Side-chain swaps in a minibinder against an archaeal thymidylate kinase

The surface this binder covers is made of pieces of three helices and the loops around them, along with the target's N-terminus. It mixes exposed hydrophobic side chains and backbone groups with several charged residues, most of them acidic. The target is a probable thymidylate kinase from Archaea, and the binder is a 77-residue protein with three helices. Every structure and outcome here is a computed prediction, and none comes from an experiment.

Target sequence: MRGKLITLEGIDGSGKSTVAKKLQENSELRVFEPVFTREPTRGTLTGNAVENAIQSDTDQLAELFLFTADHAEHLAKLVKPALEDGKTVISDRYSDSRYAYQGITLKNRLDNPLEWVRDLHRGWTVIPDLTFLFDIEPEIAVKRCGKRGEQTKFEKIEFLRGVRELFLGLAAEEPERFVIVDASGSPEDVEKAVVQKILDFVQRIE

Starting binder: DEELRDLQEEFRDLLAQANPEQREEFIELRQIAANELLNQVREIRAAGGADVEERIRRAYIRRFSQLVDRMERRLDQ

This is the structural model for those sequences.
């Protein structure tokens, strides 16, 4: 009986990380001993390479391949073994983040970057069983994040709007896999809804 | 929580010793124990009172210790 892969996705500033932390502390979820992880991975060879690349003037296509290498290592060393042990895996960001973000950053490098990046994953990745998309207006998200890097507020809002549109498109293509969460609501209500959906999903024997 | 972490590691070690049929049995037993423990956690929270979180922790440790003990006995046969 293979475990279930659950992923948390959303633009920066959506409150996803706060909810992810609350999930780790939830006593009802803890009963199932879920493995909490993230992408990029932390404290690994490949995850460190990604972190360094993000903070450098690294070519955007090179960044994609570093993210993808980290994904391959993450699957081999943590995700697949945990699923084979029948464990639930909850990942803070996964392949949908790569599709949405690189679908925008590679817009001037590839003719259809979203589909190109999805094709790159075909045949070897693990498809999530359930994905929570923490949806929020980019203007609110930018306000929560504050200013980061050299981008203006206008450029950051437009970037995140593009990423949000791609996430919503992915969700529309797979409505059975995605649960869209209104992330502008209270964090407590958002956490409660997410926890209940996870519990309903993982309690099934079979 | 060091006690819980030790139990999780012990479950994993015992699972690695199991043949394929025992492995499926142990994963199913863990699922059943988890479902029963969830009901117990909800009962503890509904009743309220002092030290709710510590009572939940102890219920967790007791339930999974019993699971590990059962797995050990199964492997010794």
């Amino acid at each position: 009986m293979r475990g279930k892969l659950i992923t948390l996705e959303g633009i920066d500033g959506s409150g996803k990380s706060t909810v992810a932390k609350k999930l780790q502390e939830n006593s009802e979820l803890r009963v199932f001993e879920p493995v909490f992880t993230r992408e990029p991975t932390r404290g690994t060879l490949t995850g460190n390479a990604v972190e360094n690349a993000i903070q450098s003037d690294t070519d955007q296509l090179a960044e994609l391949f570093l993210f993808t290498a980290d994904h391959a290592e993450h699957l081999a060393k943590l995700v697949k073994p945990a699923l084979e042990d029948g464990k639930t895996v909850i990942s803070d960001r996964y392949s949908d983040s790569r599709y949405a973000y690189q679908g925008i950053t590679l817009k001037n490098r590839l003719d259809n970057p979203l589909e190109w990046v999805r094709d790159l994953h075909r045949g070897w990745t693990v498809i999530p069983d359930l994905t929570f998309l923490f949806d929020i207006e980019p203007e609110i998200a930018v306000k929560r994040c504050g200013k980061r890097g050299e981008q203006t507020k206008f450029e950051k809002i437009e970037f995140l709007r593009g990423v949000r549109e791609l996430f919503l498109g992915l969700a529309a293509e797979e409505p059975e896999r995605f649960v869209i969460v209104d992330a502008s609501g209270s964090p407590e209500d958002v956490e409660k809804a997410v926890v209940q959906k996870i519990l309903d999903f993982v309690q099934r024997i079979e | 929580d060091e006690e819980l972490r030790d139990l999780q590691e012990e479950f994993r070690d015992l699972l690695a010793q199991a043949n394929p049929e025992q492995r499926e049995e142990f994963i199913e037993l863990r699922q059943i124990a988890a479902n029963e423990l969830l009901n117990q956690v909800r009962e503890i929270r509904a009743a309220g009172g002092a030290d709710v979180e510590e009572r939940i922790r102890r219920a967790y440790i007791r339930r999974f210790s019993q699971l590990v003990d059962r797995m050990e006995r199964r492997l010794d046969q």

Each design is built on, and compared with, the best one so far, which I call the baseline. Swaps are always in the binder.

1. Ile27Ser/Asn35Glu/Arg45Glu. Ile27 rests on the target's Asp85 and Gly86, Asn35 grazes its Phe32, Gln203 and Ile205, and Arg45 hydrogen bonds to its Ser27. The design is predicted to bind worse. Glu35 settles against the target's Phe32 and Gln203, but the new serine only brushes the target's Met1. Glu45 keeps the hydrogen bond while bringing negative charge near the target's Glu28. Lost packing and charge repulsion are both plausible causes.

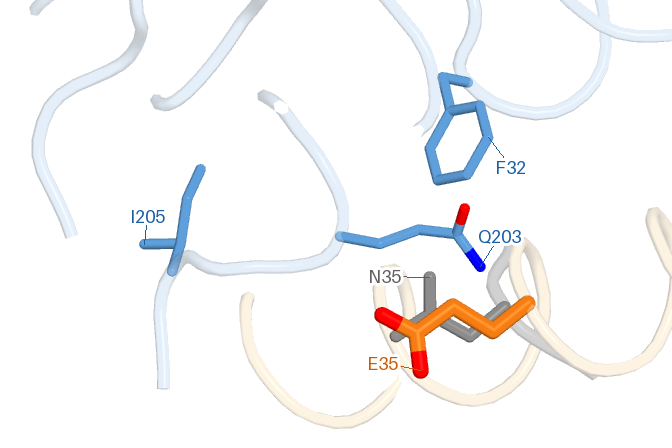
Asn35Glu beside the target's Phe32, Gln203 and Ile205, with the old side chain gray, the new one orange and target residues blue. The close-ups each come from a single predicted structure, whose polar contacts are dashed; the description keeps to bonds found in a majority of the models.

2. Ala34Met/Leu38Tyr/Arg42Ile. Ala34 sits against the target's Val31 and Phe32, Leu38 contacts its Glu28, Phe32 and Gln203, and Arg42 forms a salt bridge with that same glutamate. Predicted binding is far weaker, and no reliable bound arrangement emerges. Two larger side chains may crowd the middle of the interface, and isoleucine cannot make the salt bridge, but these effects can't be separated.

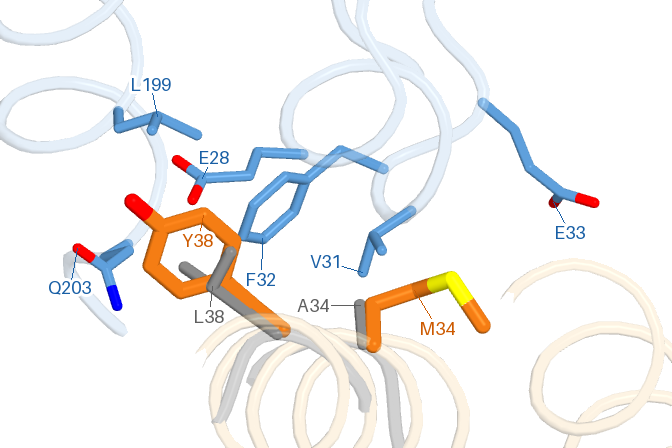
Leu38Tyr and Ala34Met, laid onto the baseline's pose, near the target's Glu28, Val31, Phe32 and Gln203.

3. Gln31Gly. This glutamine lies against the target's Met1 and Ile205 and hydrogen bonds to the backbone of its Val202. The swap is expected to reduce affinity. Glycine makes no lasting contact with the target, so the likely cost is the lost packing and hydrogen bond. Its flexibility may also make the binder's second helix less stable.

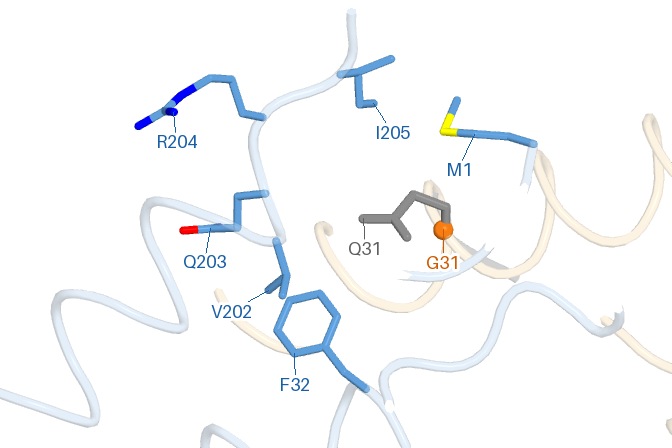
Gln31Gly with the target's Met1, Val202 and Ile205.

4. Arg12Glu/Tyr60His/Phe64Tyr. Arg12 pairs with the target's Asp85 but sits near its positively charged Lys87. Tyr60 leans on the target's Arg30 and Val31, hydrogen bonding to the backbone of the former, and Phe64 touches the target's Glu33. The design ranks about level with the baseline. Glu12 pairs with Lys87 and now has Asp85 as its like-charged neighbour, apparently trading one conflict for another. His60 makes only glancing contacts, which Tyr64's new hydrogen bond to Glu33 may offset.

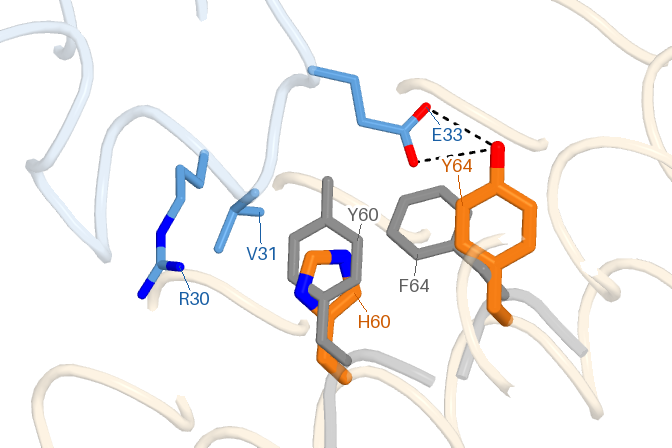
Tyr60His and Phe64Tyr next to the target's Arg30, Val31 and Glu33.

5. Ile32Leu. The binder's Ile32 just grazes the target's Ile205. Predicted binding is essentially unchanged. Leucine makes fuller contact with Ile205, but that seems to be worth little at this edge of the site, and the starting design remains the baseline.

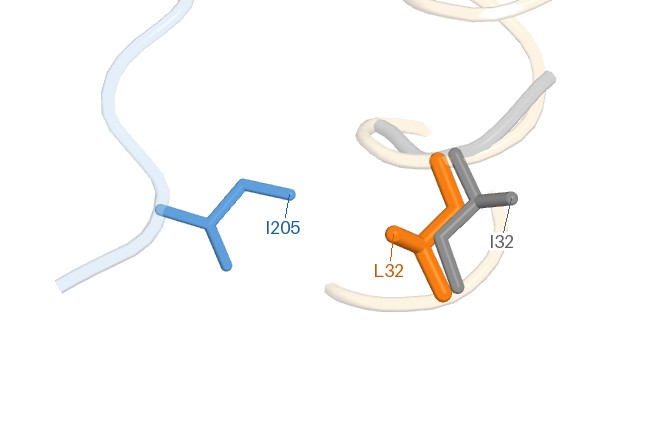
Ile32Leu beside the target's Ile205.

6. Leu4Asn/Gln8Ala/Leu38Asn. Leu4 brushes the target's Arg30 and Glu33, Gln8 hydrogen bonds to that glutamate, and Leu38 lies across the target's Glu28, Phe32 and Gln203. This design ranks far lower, with no dependable placement on the target. A polar asparagine in place of the central leucine is a reasonable suspect, since design 2 also replaces Leu38. Neither design isolates it, however, and this one also removes Gln8's hydrogen bond.

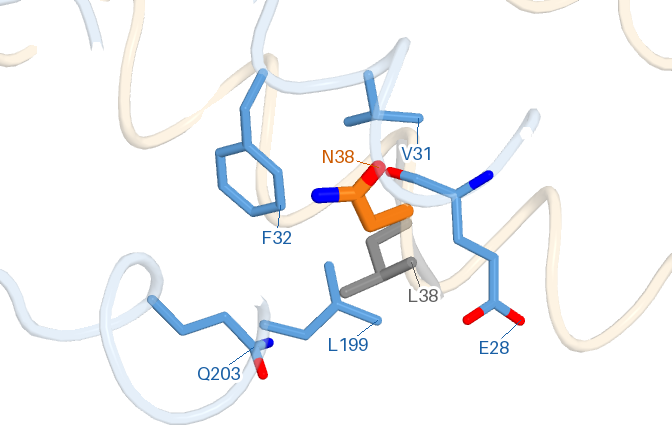
Leu38Asn, laid onto the baseline's pose, among the target's Glu28, Val31, Phe32 and Gln203.

7. Arg12Tyr. Arg12 has its salt bridge to the target's Asp85 and its like-charged neighbour in the target's Lys87. The design is predicted to bind better and becomes the baseline. Tyr12 lies against both residues, and the binder's Asn35 gains contact with the target's Gln203, although binder residues 60 and 64 lose some contact. Arginine and glutamate each attract one member of the Asp85 and Lys87 pair and repel the other. A neutral ring probably helps by covering both without repelling either.

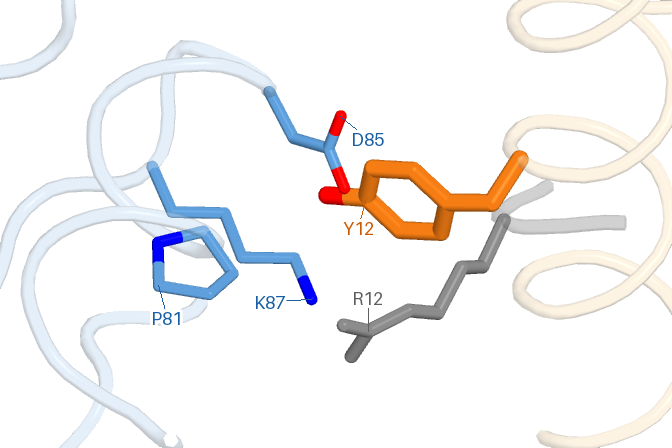
Arg12Tyr with the target's Pro81, Asp85 and Lys87.

8. Tyr60Phe. In the new baseline, Tyr60 rests on the target's Val31. Removing its hydroxyl is expected to reduce affinity. Phe60 touches both Arg30 and Val31 of the target, so the local contacts don't explain the drop. Farther off, the binder's Asn35 loses its packing and hydrogen bond with the target's Gln203, which may reflect a small shift of the whole binder.

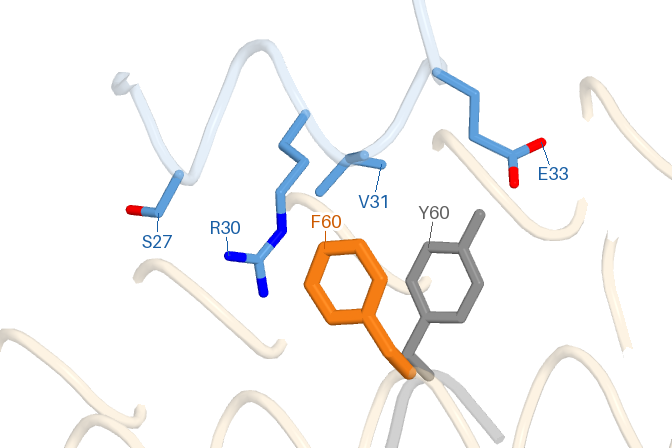
Tyr60Phe near the target's Ser27, Arg30, Val31 and Glu33.

9. Ala34Leu. The alanine's methyl group touches the target's Phe32. Predicted binding is stronger, and the swap is carried forward. Leu34 meets the same ring, and the binder's Leu38 gains contact with the target's Val31. Leucine likely buries more of this hydrophobic patch than alanine can. There is evidently room for a larger residue, so size at position 34 need not be what hurts design 2.

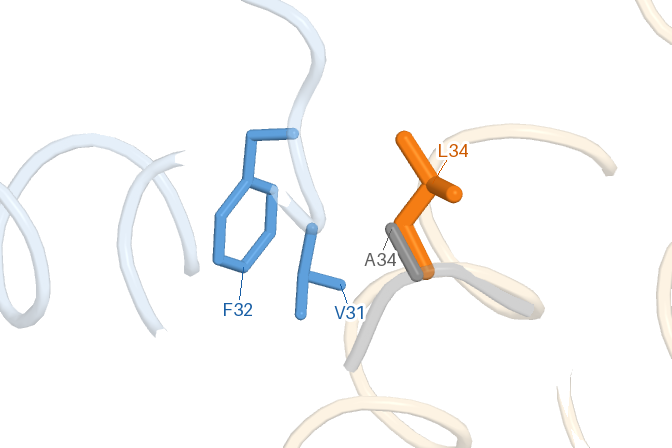
Ala34Leu against the target's Val31 and Phe32.

10. Glu43Ala/Tyr60Phe/Phe64Trp. Glu43 has no stable target contact, Tyr60 rests on the target's Val31, and Phe64 only skims its Glu33. The design ranks higher, and all three swaps join the baseline. Ala43 stays off the target, Phe60 keeps Val31, and the larger Trp64 lies against Glu33. The binder's Tyr12 now hydrogen bonds to Glu33 as well, and its Arg30 bonds to the backbone of the target's Phe32. A closer fit around Glu33 is a plausible reason, though no single swap can take the credit. Tyr60Phe alone ranks lower in design 8, so it is either helped or outweighed by the other changes.

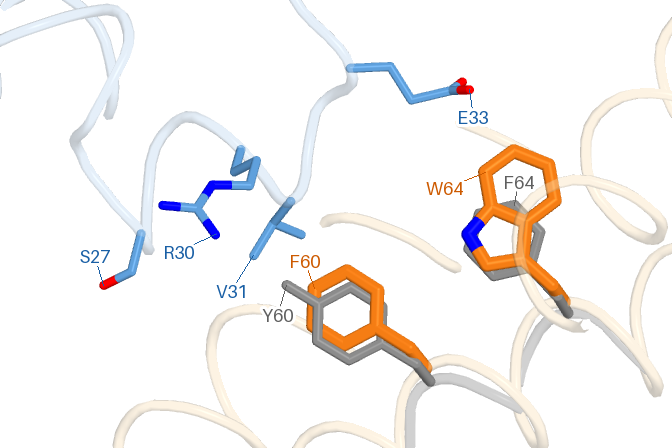
Tyr60Phe and Phe64Trp beside the target's Arg30, Val31 and Glu33.

11. Glu28Arg. The binder's Glu28 lies against the target's Met1. Reversing its charge leaves predicted binding about the same, and the baseline stays. Arg28 touches the same methionine, which suggests that this contact relies on the side chain's carbon stem more than on its charged tip.

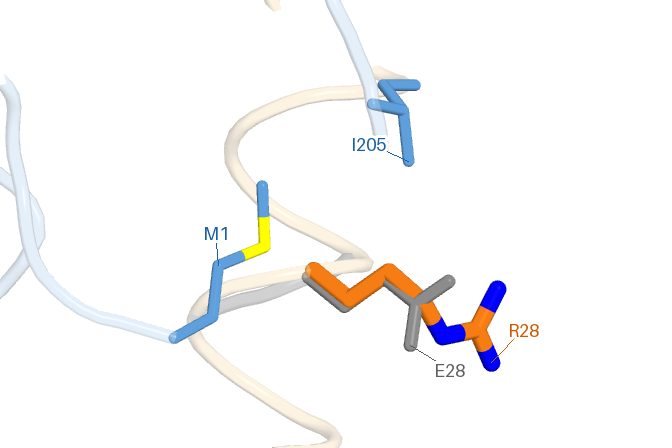
Glu28Arg with the target's Met1 and Ile205.

12. Phe11Tyr. Phe11, in the binder's first helix, makes no persistent contact with the target. The design ranks neither higher nor lower. Tyr11 also stays clear, so its hydroxyl has no target partner. The neighbouring Tyr12 loses its packing against the target's Glu33 and the binder's Ile27 gains contact with the target's Gly86, with no evident net effect.

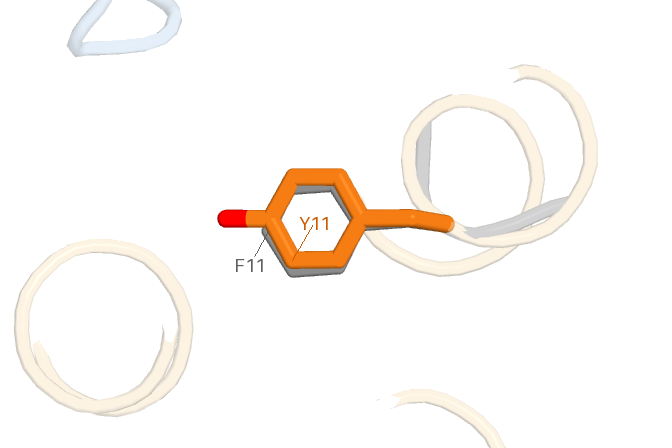
Phe11Tyr, with no target residue close enough to be drawn.

13. Arg30Met. The binder's Arg30 hydrogen bonds to the backbone of the target's Phe32 and Gly86 and forms a salt bridge with its Glu33. The design is predicted to bind far worse, and no convincing complex is found. Methionine keeps much of arginine's length but has neither its charge nor its hydrogen bond donors. The arginine's tip therefore seems to be an anchor, tying together two separate stretches of the target.

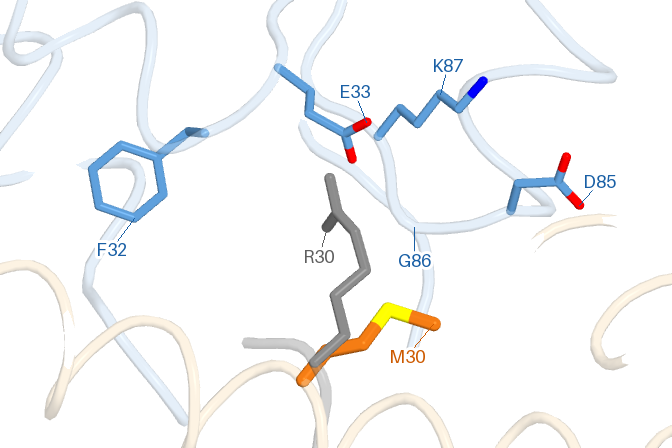
Arg30Met, laid onto the baseline's pose, near the target's Phe32, Glu33 and Gly86.

14. Asn39Gln/Arg45Leu/Arg63Ala. Asn39 and Arg63 have no regular target partners, and Arg45 only brushes the target's Ser27. No real change in affinity is expected, and the swaps are not kept. Gln39 grazes the target's Gln203, Leu45 meets its Glu28, and Ala63 stays out of contact. The binder's Leu34, Leu38 and Val41 pick up hydrophobic contacts too, a reminder that added contacts don't guarantee a higher rank.

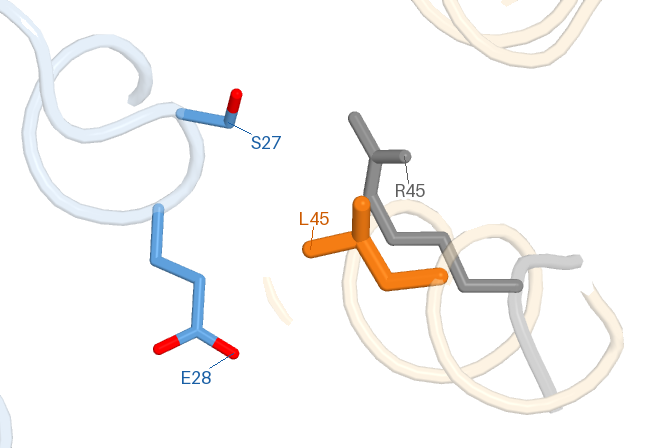
Arg45Leu beside the target's Ser27 and Glu28.

15. Tyr12His/Ile32Trp/Asn39Tyr. Tyr12 hydrogen bonds to the target's Glu33 and also covers its Asp85 and Lys87. Ile32 grazes the target's Ile205, and Asn39 has no lasting contact. Predicted binding is much weaker. His12 retains only a light touch on Lys87, while Trp32 rests on Ile205 and Tyr39 stays off the target. The shorter histidine's loss of tyrosine's contacts is the likeliest cause, though the two bulky additions could contribute.

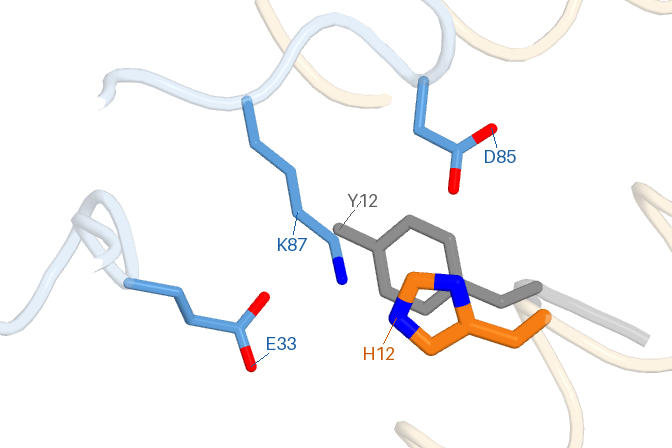
Tyr12His with the target's Glu33, Asp85 and Lys87.

16. Arg23Lys. Arg23 forms a salt bridge with the target's Asp85 and hydrogen bonds to the backbone of its Glu84. The design ranks about the same, so the baseline keeps arginine. Lys23 holds neither interaction steadily, while the binder's Ile27 gains contact with the target's Gly86. Arg23's bonds apparently add little, perhaps because water competes for them at the rim of the site.

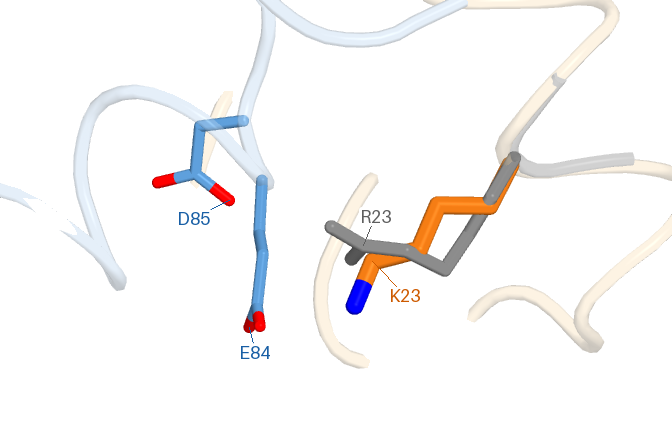
Arg23Lys near the target's Glu84 and Asp85.

17. Ile32Tyr. The binder's Ile32 makes only glancing contact with the target's Ile205. Predicted binding holds steady. Tyr32 sits against Ile205 much as leucine does in design 5, again to no benefit. Tolerance of a ring here also makes Trp32 a less likely culprit in design 15, without clearing it.

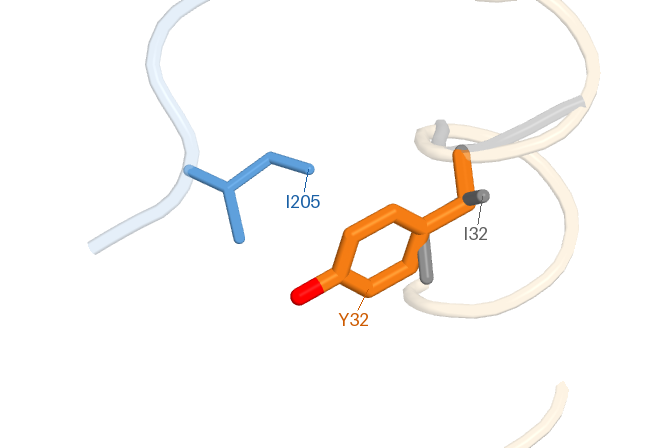
Ile32Tyr beside the target's Ile205.

The best design overall is design 10, which carries Arg12Tyr/Ala34Leu/Glu43Ala/Tyr60Phe/Phe64Trp. It is predicted to bind far better than the starting binder, and its interface is modelled with confidence.

Final binder: DEELRDLQEEFYDLLAQANPEQREEFIELRQIALNELLNQVRAIRAAGGADVEERIRRAFIRRWSQLVDRMERRLDQ

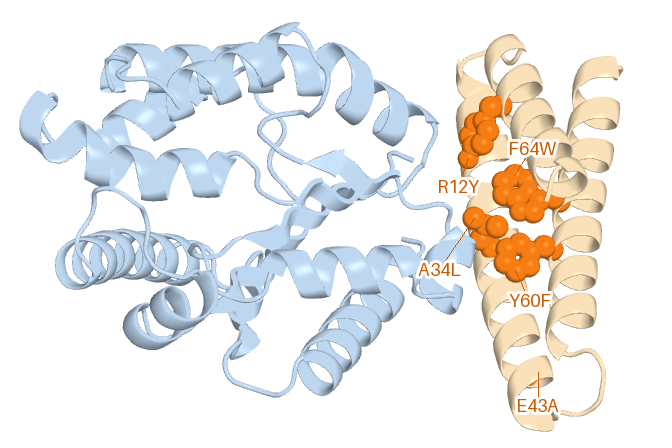
The whole final complex, with the target pale blue, the binder pale orange and the side chains that differ from the start as orange spheres.

What the predictions favor for this target is hydrophobic cover over its Val31 and Phe32, supported by a few well-placed polar groups. On the binder, Leu34 is preferred to alanine, and Leu37, Leu38 and Phe60 complete that cover. Arg30 is the clearest anchor, reaching the target's Glu33 and two backbone sites. Gln31 supplies packing and a backbone hydrogen bond near the target's C-terminus. At binder position 12, the predictions favor tyrosine, which is neutral and long enough to span the target's Glu33, Asp85 and Lys87. Trp64 also lies against Glu33, though its support comes only from a combined design.

The predictions argue against replacing the binder's Arg30 with a nonpolar residue or cutting Gln31 back to glycine. With less certainty, because the swaps come in groups, they also argue against histidine at 12, serine at 27, glutamate at 45, and disturbing Leu38 or the salt bridge between Arg42 and the target's Glu28. Binder positions 11, 23, 28 and 32 tolerate the single swaps tried there, but offer no predicted gain.